# Designing an antibody against a Blattodea F-box domain-containing protein

Target sequence: MIPINTIDSFPDEILLEIFSYCRVEDLVLSIQHVNKRWKEVSQDPKLWKDLAFRPLKGTTDDFIRSVVEQAPMLRCLILSHEIDAPLLIDSLCTGCRDIQKLQFSSSQKLATSVLQKLRGEFPNIECLVLAVHEKYNLTYRLPRTIN

Starting antibody Fv, numbered sequentially along each chain: VH: QVQLVQSGAEVKKPGSSVKVSCKASGGTFEKYEIGWVRQAPGQGLEWVGSVFPYDGKANYARKFQGRVTITADKSSNIAYMELTSLRFEDTAVYYCARLSPLPSKDDPADVYFALDVWGQGTTVTVSS VL: QSALTQPPSASGSPGQSVTISCTGTYNRNRGYGQISWYQQHAGKVPKLMIFEDSNRASGVPDRFSGSKSGNTASLTVSGLQAEDEADYYCSSFNFMSFKTVFGGGTKLTVL

Here is the predicted structure of the unmutated complex.
């Protein structure tokens, strides 16, 4: 049995691999606070290029936004439920300036001003909005130019 | 009711190119990703790539990067797959298929993606 | 790595049940999550049977069922009938890359 103290004896490469199996909320709320080394490894860009925050079923929107606000290395957020888009964009602006990919659902067509804000704050973001109308049928990608 | 109808069989020589068409009827063409899947004789299904007709953005499997171009013409509701520098191992049936968001039974706002509508296939034979 | 592994063949007698496995990585942190199952009769186009690991597509008989436990998804065909003889493919979709991966396929023989 390996004592808990010997986990710190692993090379960074092994620790990164271990962290890649952790939930994003655990990386953000727990792992980065264990010690200085774990904070540095958990914020390594190599870790985050392959990670997506995909909250578990039943996770509240307030909790999701609080994680987003504390996850500066987050590159990908995948939500499969409806969330308040203006509030989410505010949380992304607060926390996740490097966000690359964003997916969420909306029961209504988003206002042009909301899409313009998203494109304006994150010019290269790939955003996928799943519109729900009469029967689930539409996937939208955010165009480079919003009219 | 969506249907996908593909162009007819092609016989090609090595080193040449083939362009297969996939015409969509019914539904809203520009709102669905169109994927391409091939199947060599006696072999399994292999992903080639896809295009999103709304903005024309395409994705390609790494094996085909540099030899395949997948496009869509919104005005005619036709997607195209062009494969260049053909080899004998490119002999296969090429399918187009619609990648559709399908609703979760647990949460109607939660959706999943699957290939729910398939074209009839286009046989491409590469021989000298 | 997103490889999906299926047995190359499976068989059963009419009226029995057969289970086809599909083993691969289902790491939610890397954008994978769902397994779909496709049926293909010889010379025919593939048909979607199961999506979301266990959800039957429209018109699919309830003797076809899907499940997932850990890294292994399973397709079970109960009350096996002659027309169930076909190739079966599992598949996974990746939200980050928007690409699909197929298993190698399983040839189901009805004895």
């Amino acid at each position: 049995m390996i004592p808990i103290n010997t986990i710190d004896s692993f090379p960074d490469e092994i620790l990164l691999e271990i962290f890649s199996y952790c939930r994003v909320e655990d990386l953000v709320l727990s792992i980065q606070h264990v010690n200085k080394r774990w904070k540095e490894v958990s914020q390594d860009p190599k870790l985050w290029k392959d990670l997506a925050f995909r909250p578990l079923k039943g996770t509240t929107d307030d909790f999701i936004r609080s994680v987003v606000e504390q996850a500066p290395m987050l590159r990908c957020l995948i939500l499969s439920h409806e969330i308040d888009a203006p509030l989410l964009i505010d949380s992304l602006c607060t926390g996740c300036r490097d966000i690359q990919k964003l997916q969420f659902s909306s029961s209504q067509k988003l206002a042009t001003s909301v899409l313009q804000k998203l494109r304006g704050e994150f010019p290269n973001i790939e955003c996928l909005v799943l519109a729900v109308h009469e029967k689930y049928n539409l996937t939208y990608r955010l165009p480079r130019t919003i009219n | 009711q969506v249907q996908l109808v593909q162009s007819g069989a092609e016989v090609k020589k090595p080193g040449s190119s083939v362009k297969v068409s996939c015409k969509a009827s019914g539904g809203t063409f520009e709102k669905y990703e169109i994927g391409w899947v091939r199947q060599a004789p006696g072999q399994g299904l292999e992903w080639v790539g896809s295009v999103f007709p709304y903005d024309g953005k395409a994705n390609y499997a790494r094996k085909f990067q540099g030899r395949v171009t997948i496009t869509a013409d919104k005005s005619s509701n036709i997607a195209y797959m062009e494969l260049t520098s053909l080899r004998f191992e490119d002999t296969a049936v090429y399918y187009c298929a619609r990648l559709s968001p399908l609703p979760s039974k647990d949460d109607p706002a939660d959706v999943y993606f699957a290939l729910d509508v398939w074209g009839q296939g286009t046989t491409v034979t590469v021989s000298s | 790595q997103s490889a999906l592994t299926q047995p190359p063949s499976a068989s059963g007698s009419p009226g029995q049940s057969v289970t086809i496995s599909c083993t691969g990585t289902y790491n939610r942190n890397r954008g994978y999550g769902q397994i779909s199952w496709y049926q293909q009769h010889a010379g025919k186009v593939p048909k979607l049977m199961i999506f979301e690991d266990s959800n039957r597509a429209s018109g699919v008989p309830d003797r076809f069922s899907g499940s997932k436990s850990g890294n292994t998804a399973s397709l079970t065909v109960s009350g096996l009938q002659a027309e169930d003889e076909a190739d079966y493919y599992c598949s996974s979709f990746n939200f980050m890359s928007f690409k699909t991966v197929f298993g190698g396929g399983t040839k189901l023989t009805v004895l």

Every structure and every effect on binding described here is computed, not measured.

## Mutant 1

How does the starting template fare with heavy Lys57→Glu and Pro108→Leu, plus light Gly33→Gln and Met96→Phe?

Predicted affinity falls sharply, and the template stays. Heavy Lys57 had a salt bridge to target Glu126, which glutamate would repel, and light Met96 lay against target Ala52, Cys76 and Ile78. The mutant has no reliable pose, so the cause is uncertain.

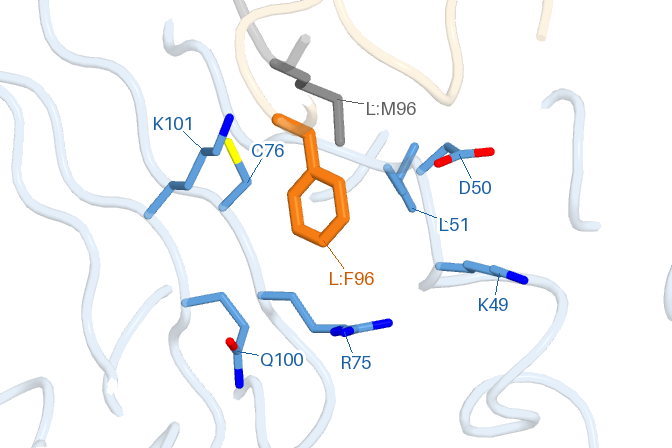
Light Met96→Phe near target Leu51, Cys76 and Lys101, with the old side chain gray, the new one orange and target residues blue. The close-ups each come from a single predicted structure, whose polar contacts are dashed; the description keeps to bonds found in a majority of the models.

## Mutant 2

What follows from heavy Ala58→Thr with light Phe95→Met?

The mutant comes out ahead in the prediction and becomes the template. Light Met95 keeps the phenylalanine's hydrophobic contact with target Ile78 but leaves target Arg54. Heavy position 58 has no lasting contact either way, and some contacts elsewhere disappear, so the contacts do not explain the gain.

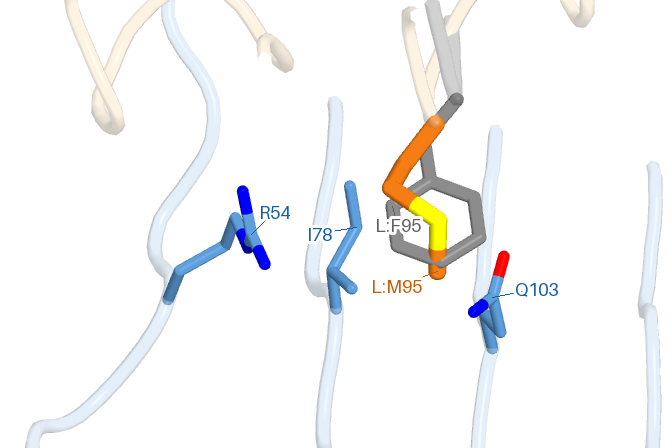
Light Phe95→Met beside target Arg54, Ile78 and Gln103.

## Mutant 3

What happens with heavy Tyr32→Arg and light Arg30→Ile?

This is a far poorer predicted binder, with no dependable pose, and neither edit is kept. In the template, heavy Tyr32 has no lasting contact and light Arg30 only grazes target Asp50. Losing a positive charge near that acid may matter, but such faint contacts explain little.

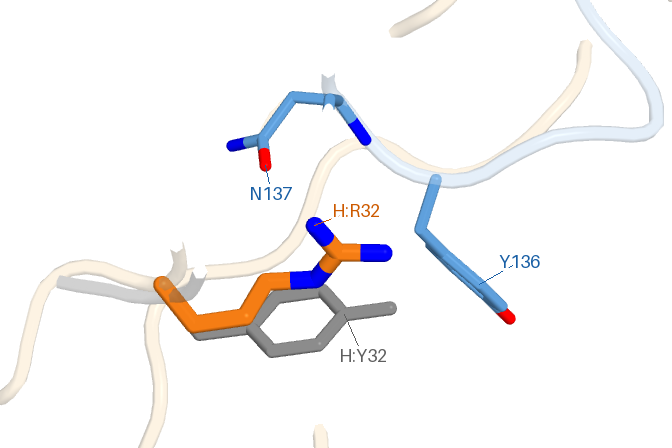
Heavy Tyr32→Arg, overlaid on the template's pose, near target Tyr136 and Asn137.

## Mutant 4

Where do heavy Val111→Ala and light Gly31→Leu lead?

The mutant lands far behind in the prediction and is dropped. Heavy Val111 rested on target Leu130, which the smaller alanine may not reach. Light Gly31 had no stable contact, though leucine could restrict its loop. Without a trustworthy pose, both ideas remain guesses.

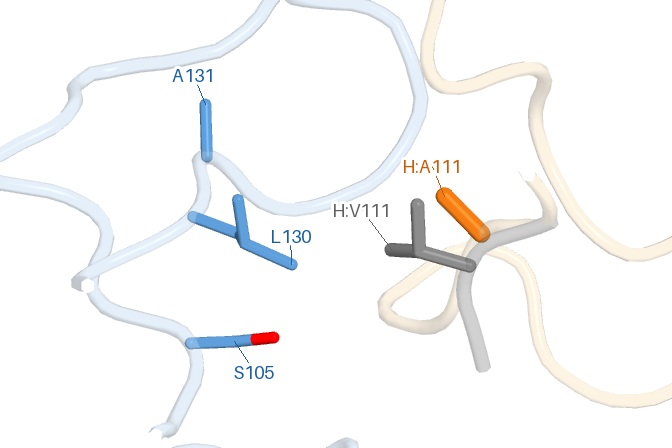
Heavy Val111→Ala, overlaid on the template's pose, near target Ser105, Leu130 and Ala131.

## Mutant 5

What comes of heavy Pro101→Leu and Phe113→Trp with light Gln34→Gly?

Predicted affinity rises, and all three edits enter the template. Heavy Pro101 lay against target Asn137, whereas leucine finds a hydrophobic partner in target Leu130. Heavy Val111 and position 113 both give up that leucine, with Trp113 only brushing target Gln103 and Leu128.

Light Gly34 grazes target Arg54, which gains a salt bridge from light Glu52. Removing the glutamine may make room for this pairing, though no edit can be credited alone.

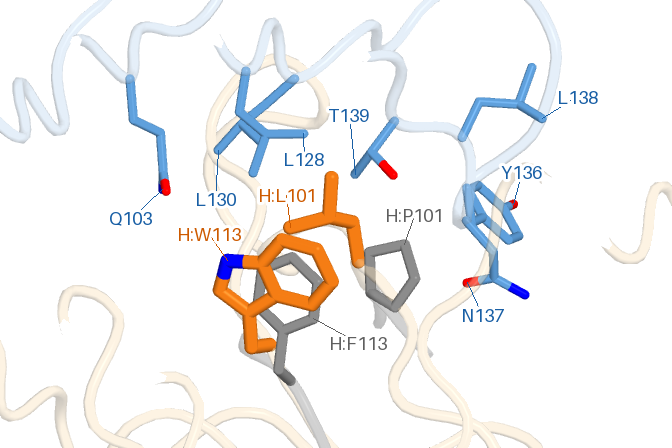
Heavy Pro101→Leu and Phe113→Trp near target Gln103, Leu128, Leu130 and Asn137.

## Mutant 6

How do heavy Pro108→Leu and light Arg30→Asn affect the prediction?

Predicted affinity falls steeply, so the template stands. Heavy position 108 loses its slight touch on target Val132. Light Arg30 skimmed target Leu47, Asp50 and Leu51, while asparagine reaches only Asp50. The pose shifts, and light Asn27 loses its hydrogen bond to the backbone of target Ser20. The proline and arginine may help position their loops.

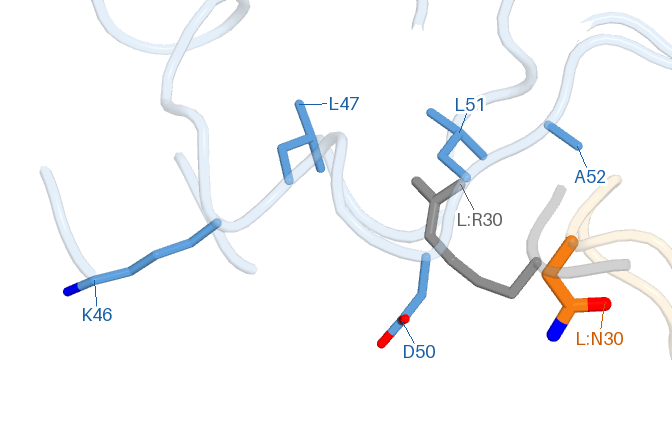
Light Arg30→Asn near target Leu47, Asp50 and Leu51.

## Mutant 7

What about heavy Tyr32→Leu and Tyr112→Ile with light Arg30→Pro?

The result is a much poorer predicted binder with no reliable pose, and it is discarded. Heavy Tyr32 and Tyr112 only brushed target Leu138 and Arg54, respectively. Light Arg30 has now been replaced by three uncharged residues, each time with a large predicted loss. Its charge near target Asp50 may be useful, although other edits always came along.

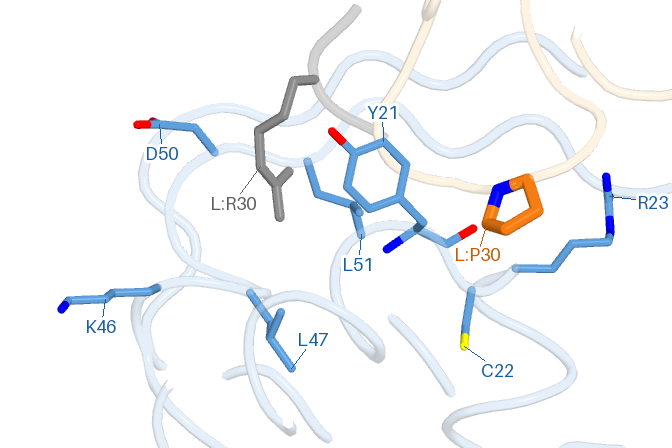
Light Arg30→Pro, overlaid on the template's pose, near target Leu47, Asp50 and Leu51.

## Mutant 8

How does the template respond to heavy Glu33→Met and Arg98→Tyr, plus light Asn27→Ala and Glu52→Gln?

The mutant comes out far behind in the prediction, and nothing carries forward. No convincing pose emerges, but the edits remove plausible anchors. Light Glu52 formed a salt bridge with target Arg54, and heavy Glu33 sat near target Arg141. Light Asn27 hydrogen-bonded to the backbone of target Ser20, which an alanine side chain cannot do.

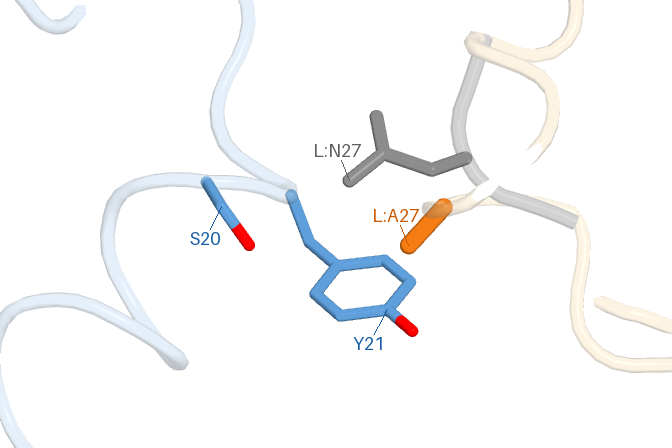
Light Asn27→Ala, overlaid on the template's pose, beside target Ser20 and Tyr21.

## Mutant 9

What do light Asn27→Ser and Arg28→Lys do together?

Predicted affinity falls, leaving the template unchanged. Light Ser27 loses both the hydrogen bond to target Ser20 and the packing against target Tyr21, perhaps because it is too short. Light Lys28, like the arginine before it, presses a positive charge against target Arg54.

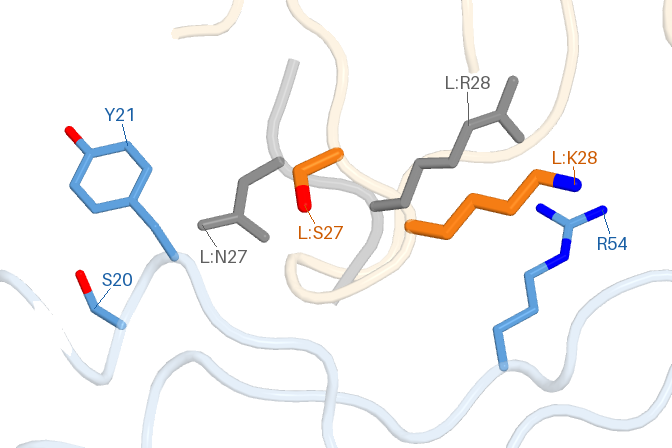
Light Arg28→Lys and Asn27→Ser near target Ser20, Tyr21 and Arg54.

## Mutant 10

What results from heavy Arg98→Asn, Leu101→Asn and Trp113→Ser?

A poorer predicted binder results, and it is set aside. Heavy Asn101 trades packing against target Leu130 for a hydrogen bond to target Thr139. Heavy Ser113 loses the tryptophan's faint contacts, and position 98 stays out of reach. Despite new contacts around target Arg141, the loss of hydrophobic bulk may be costly.

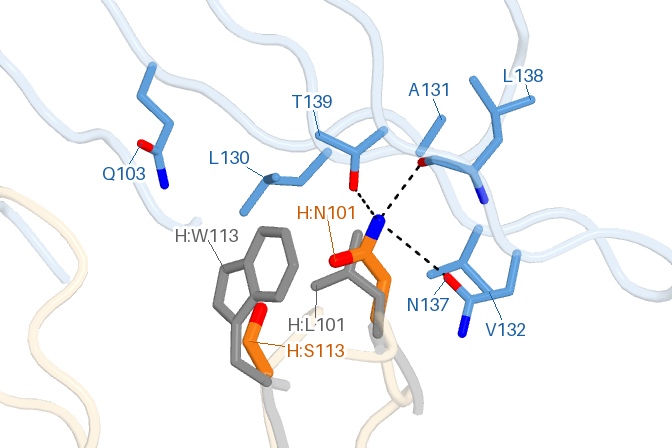
Heavy Leu101→Asn and Trp113→Ser near target Gln103, Leu130 and Thr139.

## Mutant 11

How do heavy Lys57→Ile, Leu102→Val and Asp107→Ala compare with the template?

Predicted affinity is about level, and the template is retained. Heavy Lys57 by now only grazes target Glu126 and Arg141, and isoleucine still grazes the latter. The other two positions make no lasting contact before or after, so little seems to be at stake.

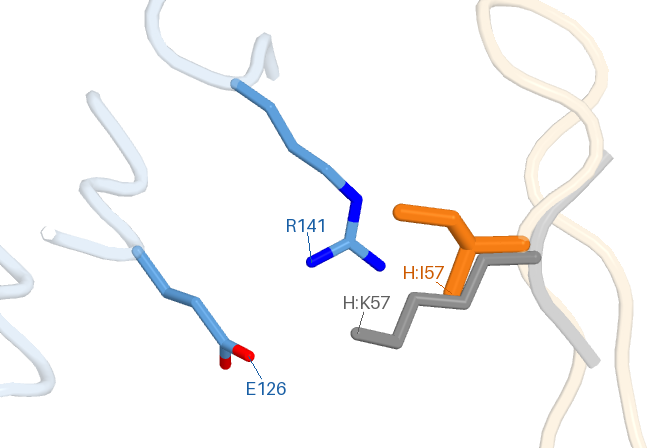
Heavy Lys57→Ile near target Glu126 and Arg141.

## Mutant 12

What is the effect of heavy Glu33→Arg, Leu102→Ile and Pro108→Asn with light Tyr26→Arg?

This mutant comes out behind in the prediction and is not adopted. Heavy Arg33 puts a positive charge near target Arg141 where an acid was, and heavy Phe52 loses its packing there. Repulsion is a plausible cause, though heavy position 108 also loses its touch on target Val132.

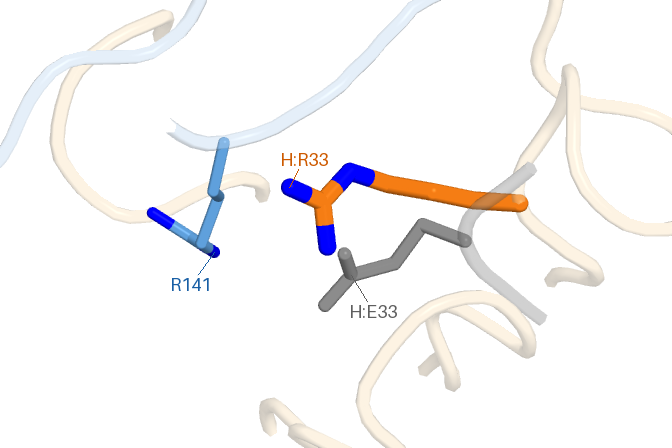
Heavy Glu33→Arg beside target Arg141.

## Mutant 13

Where does pairing heavy Leu101→Asn with light Met95→Trp leave the design?

Predicted affinity falls, and the template holds. Heavy Asn101 keeps the contact with target Leu130 and adds hydrogen bonds to target Asn137 and Thr139. Light Trp95 spreads from target Ile78 onto Arg54 and Gln103. These added contacts do not explain the loss. Burying a polar asparagine may cost more than its bonds repay, which would also fit mutant 10.

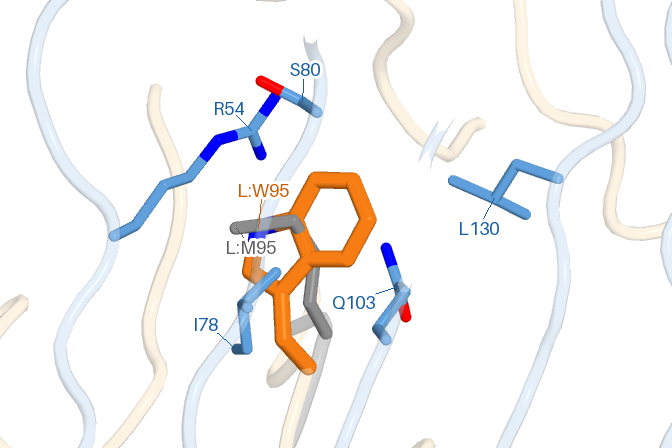
Light Met95→Trp near target Arg54, Ile78 and Gln103.

## Mutant 14

What happens with heavy Glu33→Asp and Asp110→Ser, plus light Arg28→Tyr and Gly33→Tyr?

The mutant is a better predicted binder and takes over as the template. Heavy Asp33 turns a glancing contact with target Arg141 into a salt bridge. Heavy position 110 exchanges a salt bridge with target Lys57 for a hydrogen bond to the backbone of target Ser80.

Light Tyr28 removes a like charge from beside target Arg54. Light Tyr33 packs against target Arg54 and Ile78 and hydrogen-bonds to Gln103, where glycine offered almost nothing. Better charge matching and fuller packing probably both help, but their shares cannot be separated.

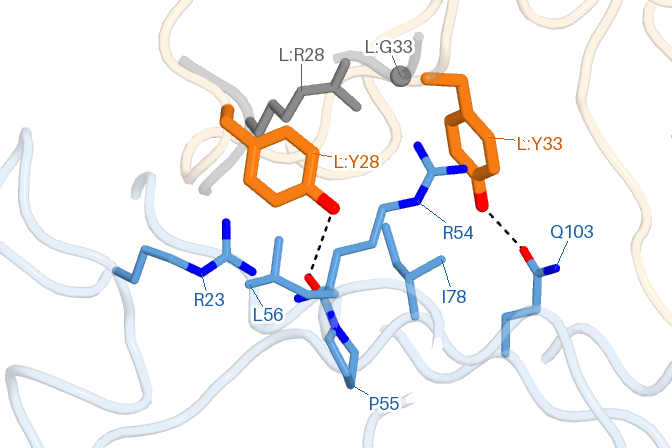
Light Arg28→Tyr and Gly33→Tyr near target Arg54, Ile78 and Gln103.

## Mutant 15

How does the design fare with heavy Phe52→Tyr, Asp55→Arg and Ser110→Gln, plus light Met96→Trp?

It slips behind in the prediction, so the template stays. Heavy Gln110 leaves target Ser80 for His81, losing a hydrogen bond. Heavy Tyr52 still lies against target Arg141, while heavy Arg55 meets target Pro143, bringing positive charge to an arginine-rich stretch. Light Trp96 keeps target Asp50, Cys76 and Lys101 but swaps Lys49 for Arg75. The lost bond or added charge may be responsible.

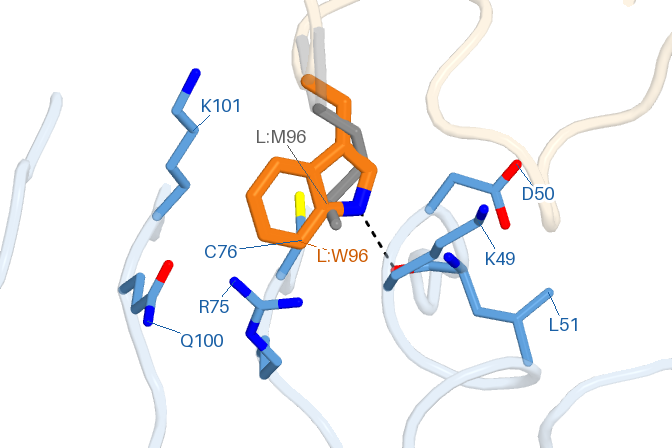
Light Met96→Trp near target Asp50, Arg75, Cys76 and Lys101.

## Mutant 16

What follows from heavy Leu101→Tyr with light Asn27→Gly and Asn29→Gln?

Predicted affinity falls a long way, and the edits are dropped. Light Asn27 no longer had a lasting contact, but light Asn29 hydrogen-bonded to the backbones of target Cys22 and Ala52. Heavy Leu101 nestled against target Val129 and Thr139. Larger side chains may fit neither site, though there is no reliable pose to check.

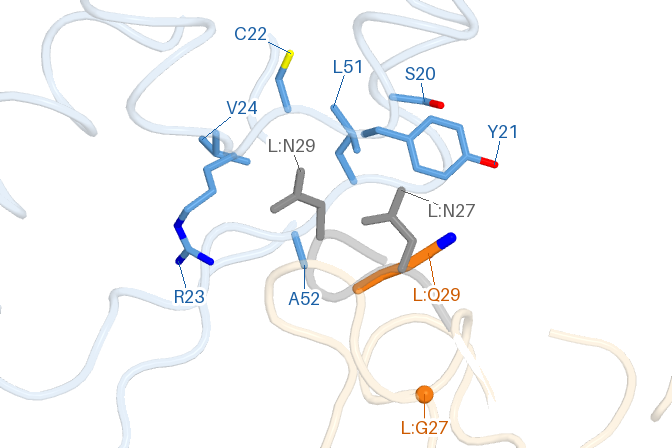
Light Asn29→Gln and Asn27→Gly, overlaid on the template's pose, near target Ser20, Cys22 and Ala52.

## Mutant 17

What comes of heavy Asp55→Glu and Asp107→Gln with light Gly31→Leu and Tyr33→His?

The mutant trails far behind in the prediction, and the template remains. Light His33 loses all the tyrosine's contacts with target Arg54, Ile78 and Gln103, a likely contributor. Light Leu31 skims the target just as glycine did. Heavy Glu55 gains contacts with target Pro143 and Arg144, and heavy Gln107 with target Lys57, but these evidently do not compensate.

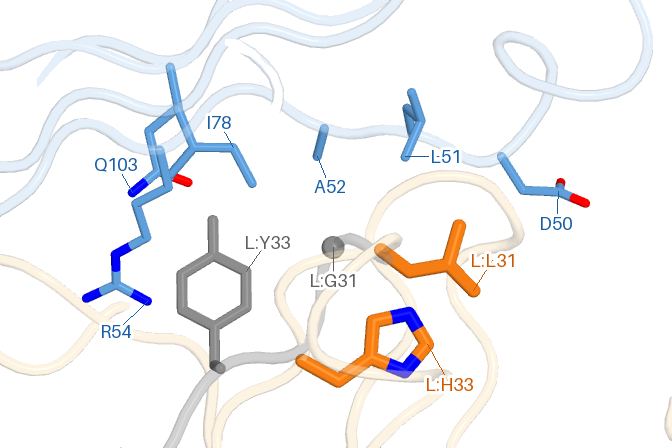
Light Tyr33→His and Gly31→Leu near target Ala52, Arg54, Ile78 and Gln103.

## What this target wants from a binder

The best design is mutant 14, which also carries the edits of mutants 2 and 5. It is a far better predicted binder than the start, with a confidently modelled interface.

Its sequence: VH: QVQLVQSGAEVKKPGSSVKVSCKASGGTFEKYDIGWVRQAPGQGLEWVGSVFPYDGKTNYARKFQGRVTITADKSSNIAYMELTSLRFEDTAVYYCARLSLLPSKDDPASVYWALDVWGQGTTVTVSS VL: QSALTQPPSASGSPGQSVTISCTGTYNYNRGYYGISWYQQHAGKVPKLMIFEDSNRASGVPDRFSGSKSGNTASLTVSGLQAEDEADYYCSSFNMMSFKTVFGGGTKLTVL

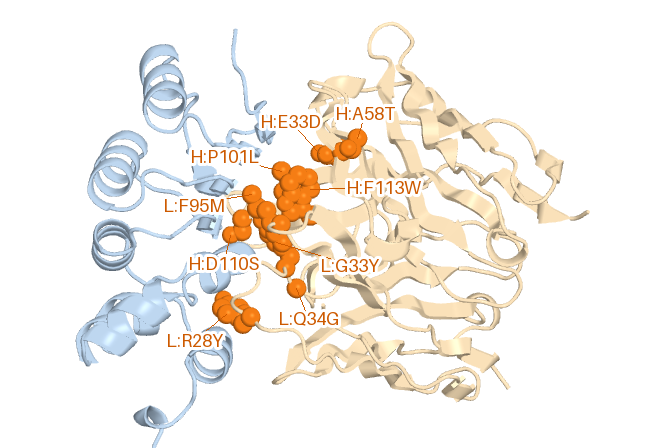
The final complex, with the target pale blue, the antibody pale orange and side chains that differ from the start as orange spheres.

The predictions favor acids facing the target's arginines: heavy Asp33 at Arg141 and light Glu52 at Arg54. Heavy Phe52 and light Phe98 add aromatic packing against target Arg141, and light Arg30 pairs with target Asp50.

They also favor hydrophobic cover for the target's strands. Light Tyr33 and Met95 meet target Ile78, light Met96 meets target Cys76, and heavy Leu101 and Trp113 meet target Val129. Short polar side chains suit the target's exposed backbone, with light Asn29 at Cys22 and heavy Ser110 at Ser80.

The predictions discourage positive charge near target Arg54 or Arg141, polar residues at heavy 101, and replacing light Arg30, light Tyr33 or heavy Pro108. Every mutant combines edits, so these preferences are inferences from patterns.